The target is an acylphosphatase from Lactobacillales, a small enzyme that hydrolyzes acyl phosphates.

Target sequence: MRTVQLTVFGRVQGVGFRFSTKRLADKIGVSGIVRNLIDGSVYIEASGSNKQIEKFISSIKASPSPYGKVTRVDLEEIKPSNYHGFQVTD

The starting design is a helical minibinder of 71 residues: MRYTRDEIDYILIEVKRRAYEIKKRDTSEEGDERIAELHQGFQNLLKRNLDAAKIQRYADRVDRFLLELAQ

The site on the target centers on a loop running from Gln13 to Gly16 and the following helix, which carries Arg18, Phe19, Ser20 and Arg23. Nearby are Arg11, on a strand, and Pro66 and Tyr67, in another loop. All structures and effects on binding described here are computed, not measured. Each step is compared with the baseline, the best design so far, and changes are kept only if they improve on it.

## Step 1: Positions 33 and 64

The binder receives tyrosine in place of Glu33 (helix 2), which forms a salt bridge with target Arg11, and asparagine in place of Arg64 (helix 3), which rests on target Phe19. The predicted effect is strongly negative. No reliable pose emerges; the missing salt bridge may contribute, but neither change is isolated.

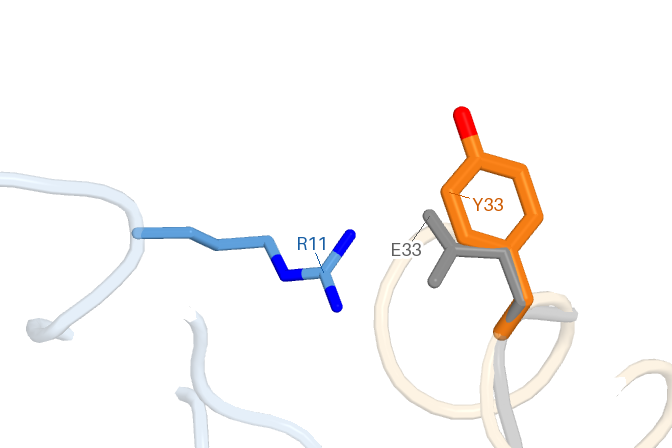
Tyrosine (orange) in place of Glu33 (gray), overlaid on the baseline pose, with target Arg11 (blue). Each close-up shows one of several predicted models, with close polar atoms joined by dashes; only those that persist from model to model count as bonds in the text.

## Step 2: Positions 32 and 33

Tyrosine in place of Glu33 now accompanies tryptophan in place of Asp32, which touches target Tyr67. This pair comes out far behind in the prediction, with an uncertain pose. Suspicion falls on the change shared with step 1, though bulky tryptophan could also interfere.

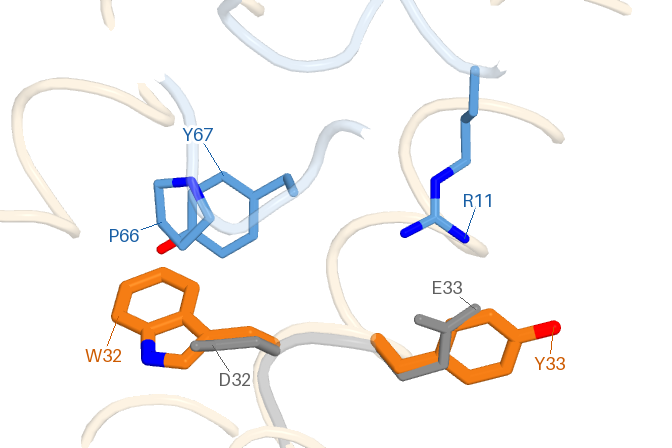
Trp32 and Tyr33, overlaid on the baseline pose, with target Arg11, Pro66 and Tyr67.

## Step 3: Position 66

On binder helix 3, Leu66 lies against target Val15, Gly16 and Tyr67. Histidine in its place is computed to be unfavorable. Its contacts are unresolved, but a polar ring probably suits this largely nonpolar patch poorly.

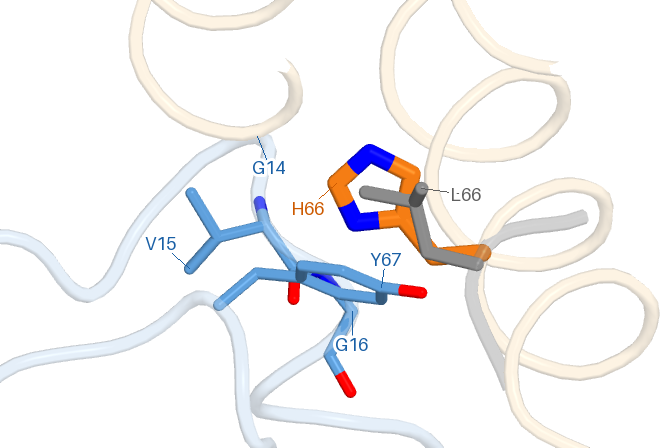
Histidine in place of Leu66, with target Val15, Gly16 and Tyr67.

## Step 4: Positions 40 and 64

Serine in place of Gln40 is paired with lysine in place of Arg64, the neighbor of target Phe19. The glutamine, on helix 2, touches target Arg11 and Val15 and hydrogen-bonds to the Gln13 backbone. Predicted affinity falls. Serine may be too short for those contacts, although two changes and a doubtful pose leave the cause open.

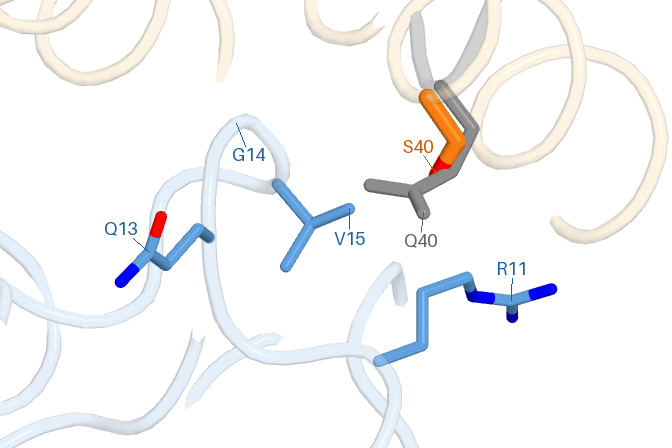
Serine in place of Gln40, with target Arg11, Gln13 and Val15.

## Step 5: Position 66

Isoleucine in place of Leu66 presents a different hydrocarbon shape to target Val15, Gly16 and Tyr67. The change is predicted to be deleterious, and no dependable pose results. Together with step 3, this suggests that leucine's shape matters as well as its hydrophobicity.

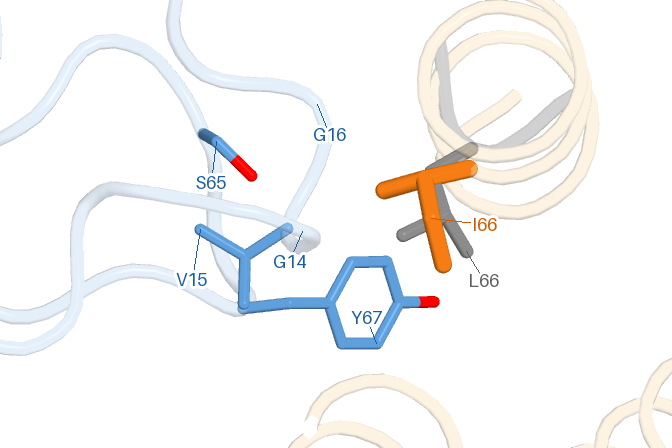
Isoleucine in place of Leu66, with target Val15, Gly16 and Tyr67.

## Step 6: Positions 36 and 56

This variant has phenylalanine in place of Ala36, which contacts target Arg11 and Tyr67, and glutamate in place of Gln56, which contacts target Asp90. It comes out behind in the prediction. With the geometry unsettled, crowding by the ring and repulsion from Asp90 are both plausible.

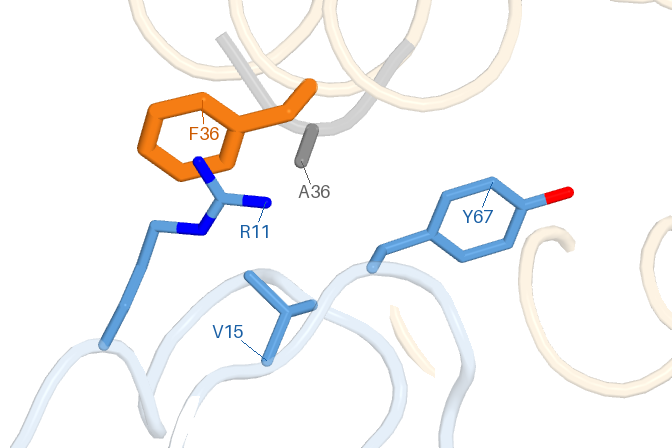
Phenylalanine in place of Ala36, with target Arg11, Val15 and Tyr67.

## Step 7: Position 60

Binder Asp60, on helix 3, forms a salt bridge with target Arg18 and touches Phe19. With tyrosine in its place, the predicted effect is negative. The binder cannot be placed reliably, perhaps because a neutral ring cannot replace the charge pair.

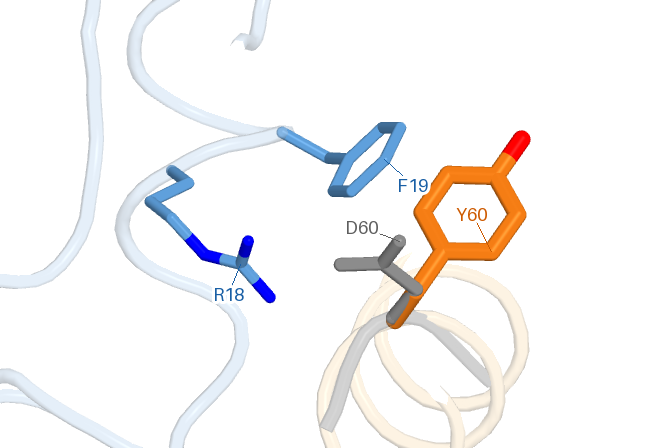
Tyrosine in place of Asp60, overlaid on the baseline pose, with target Arg18 and Phe19.

## Step 8: Positions 40 and 63

Tryptophan in place of Gln40, beside target Arg11, Gln13 and Val15, comes with glutamine in place of Asp63. The aspartate pairs with target Arg18, hydrogen-bonds to the Gly16 backbone and touches Phe19. Predicted affinity falls sharply. The new contacts are unknown; lost charge, added bulk or both may be responsible.

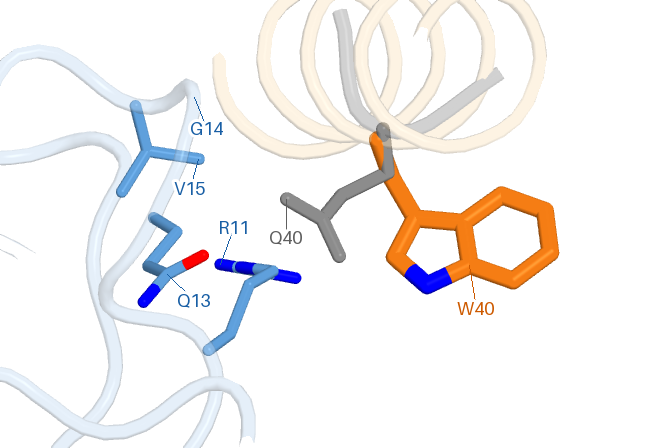
Tryptophan in place of Gln40, overlaid on the baseline pose, with target Arg11, Gln13 and Val15.

## Step 9: Position 36

Glycine in place of Ala36 removes the methyl group facing target Arg11 and Tyr67. The change is computed to be favorable and enters the baseline.

Gly36 only grazes the target, but contacts shift elsewhere. Binder Lys23 and Gln56 gain hydrogen bonds to target Tyr67 and Asn36, respectively, and binder Gln43 meets target Gln13. Binder Gln40 loses its hold on target Gln13 and Val15. Glycine usually destabilizes helices, but here the extra room may let the binder settle differently.

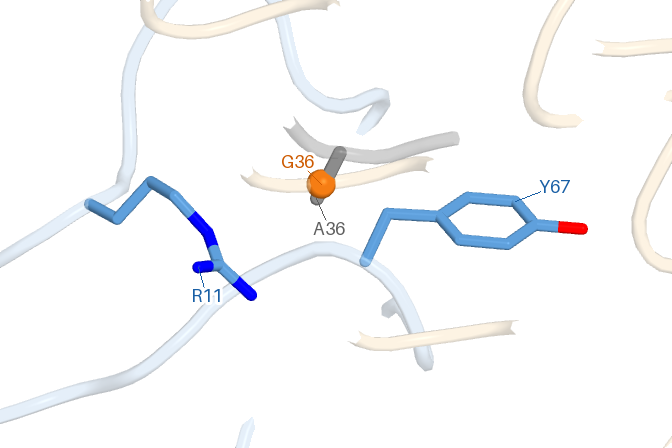
Glycine in place of Ala36, with target Arg11 and Tyr67.

## Step 10: Positions 56 and 70

Helix 3 takes asparagine in place of Gln56, which hydrogen-bonds to target Asn36 and Asp90, and glutamate in place of Ala70, which touches target Pro66 and Tyr67. The pair comes out ahead in the prediction, and both are carried forward. Asn56 makes little contact, whereas Glu70 keeps alanine's neighbors and adds a salt bridge to target Arg23. That bridge could explain the gain, but the changes are not tested separately.

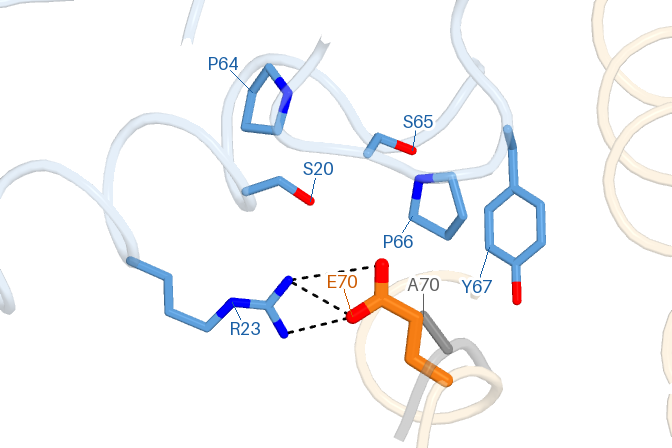
Glutamate in place of Ala70, with target Arg23, Pro66 and Tyr67.

## Step 11: Positions 63 and 66

Tyrosines go in place of Asp63, the partner of target Gly16 and Arg18, and Leu66, which covers target Val15, Gly16 and Tyr67. The result is computed to be highly unfavorable. No clear pose forms, possibly because two large rings cannot fit so near the target backbone.

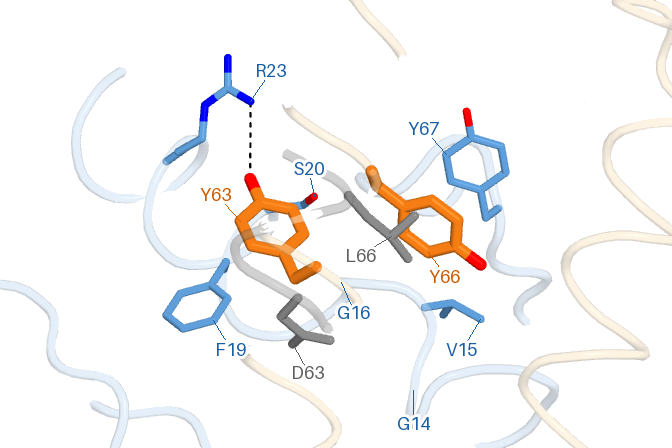
Tyr63 and Tyr66, with target Val15, Gly16, Phe19 and Tyr67.

## Step 12: Positions 60 and 63

Methionine in place of Asp60 and phenylalanine in place of Asp63 make both partners of target Arg18 hydrophobic. Predicted affinity falls steeply. The arrangement is uncertain, but leaving that arginine without either carboxylate is a likely cost.

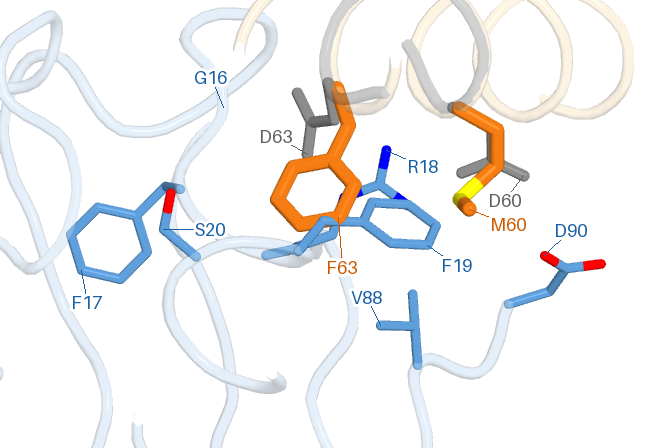
Met60 and Phe63, overlaid on the baseline pose, with target Gly16, Arg18, Phe19 and Asp90.

## Step 13: Position 32

Glutamate in place of Asp32 lengthens a side chain now resting on target Pro66 and Tyr67. The change is predicted to be strongly deleterious. Glu32 has the same charge and touches the same residues, so the contacts do not explain the result.

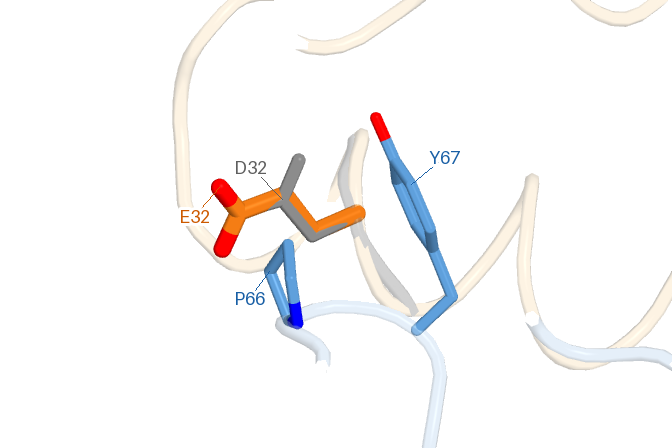
Glutamate in place of Asp32, with target Pro66 and Tyr67.

## Step 14: Position 69

Near the end of binder helix 3, Leu69 only brushes target Tyr67. Phenylalanine in its place comes out far behind in the prediction. There is no trustworthy pose, and so slight an original contact offers little explanation.

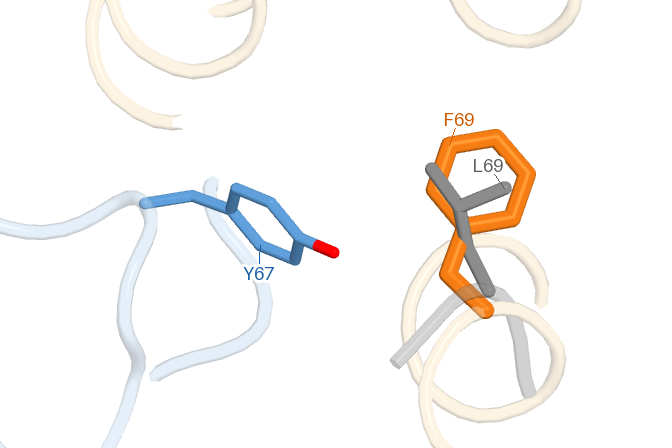
Phenylalanine in place of Leu69, with target Tyr67.

## Step 15: Position 67

Arginine in place of Leu67 puts a charge where the binder leans on target Phe19 and Ser20. The predicted effect is markedly negative. Arginine's position is undetermined, but lost packing and repulsion from nearby target Arg23 are reasonable suspects.

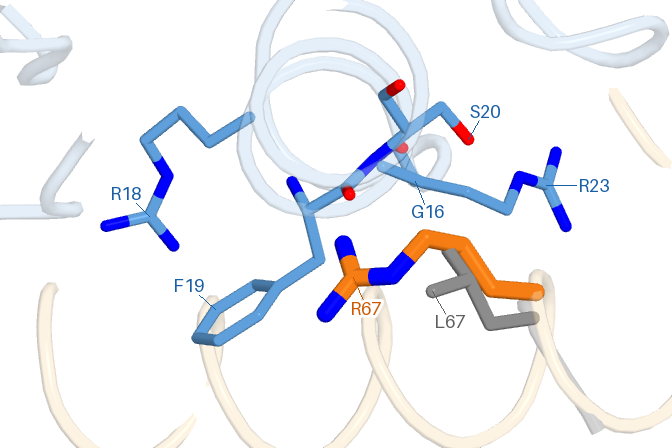
Arginine in place of Leu67, overlaid on the baseline pose, with target Phe19, Ser20 and Arg23.

## Step 16: Positions 40 and 69

Arginine in place of Gln40, which contacts target Arg11, is combined with histidine in place of Leu69, at the fringe of target Tyr67. The combination is computed to be very unfavorable, without a credible pose. The two arginines may repel, though step 14 shows that position 69 is also sensitive.

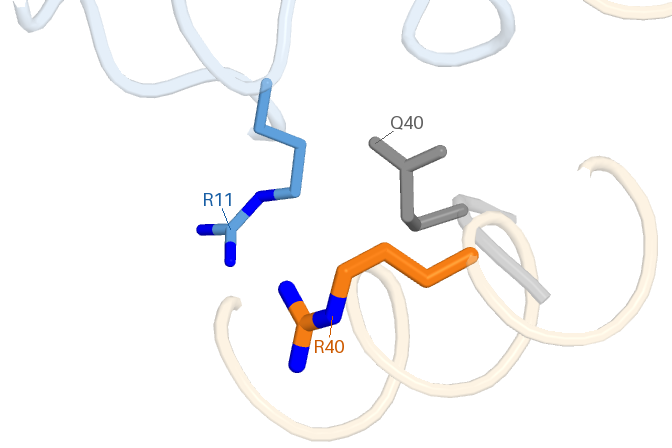
Arginine in place of Gln40, with target Arg11.

## Step 17: Position 64

Glutamate in place of Arg64 reverses the charge of a side chain lying on target Phe19. Predicted affinity rises greatly, and the change joins the baseline. Glu64 scarcely reaches Phe19, while binder Asp63 gains a hydrogen bond to that residue's backbone. A negative charge probably complements this arginine-rich target helix; the asparagine and lysine tried earlier lack that charge, and each came with another change.

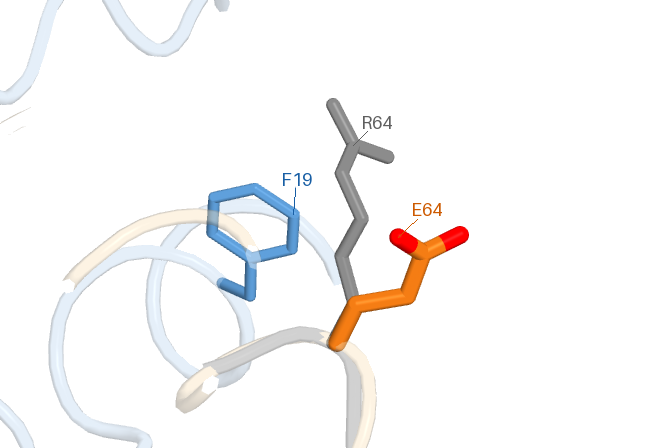
Glutamate in place of Arg64, with target Phe19.

## The resulting design

The best design carries Gly36, Asn56, Glu64 and Glu70 and comes out far ahead of the start in the prediction, with a confidently modelled interface.

Final sequence: MRYTRDEIDYILIEVKRRAYEIKKRDTSEEGDERIGELHQGFQNLLKRNLDAAKINRYADRVDEFLLELEQ

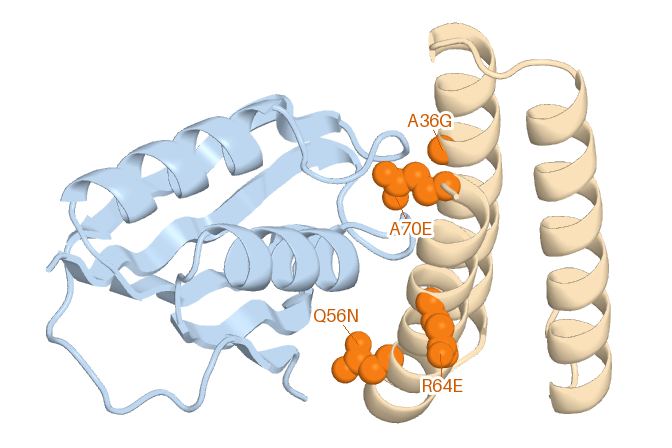
The final complex, with the target pale blue, the binder pale orange and the changed side chains as orange spheres.

The predictions favor an acidic binder face: Glu33 against target Arg11 and Lys69, Asp60 and Asp63 against target Arg18, Glu70 against target Arg23, and Glu64 nearby. Binder Asp63 also hydrogen-bonds to the backbone of target Gly16, Arg18 and Phe19.

Among these charges, the predictions prefer leucines at binder positions 66 and 67, covering target Val15, Gly16, Phe19 and Tyr67, along with glycine at binder position 36. They also favor retaining the binder's Asp32, Gln40 and Leu69. They argue against exchanging the interface carboxylates for aromatic rings or putting polar groups at the two packing leucines, and even conservative changes at binder positions 32 and 66 carry a predicted cost.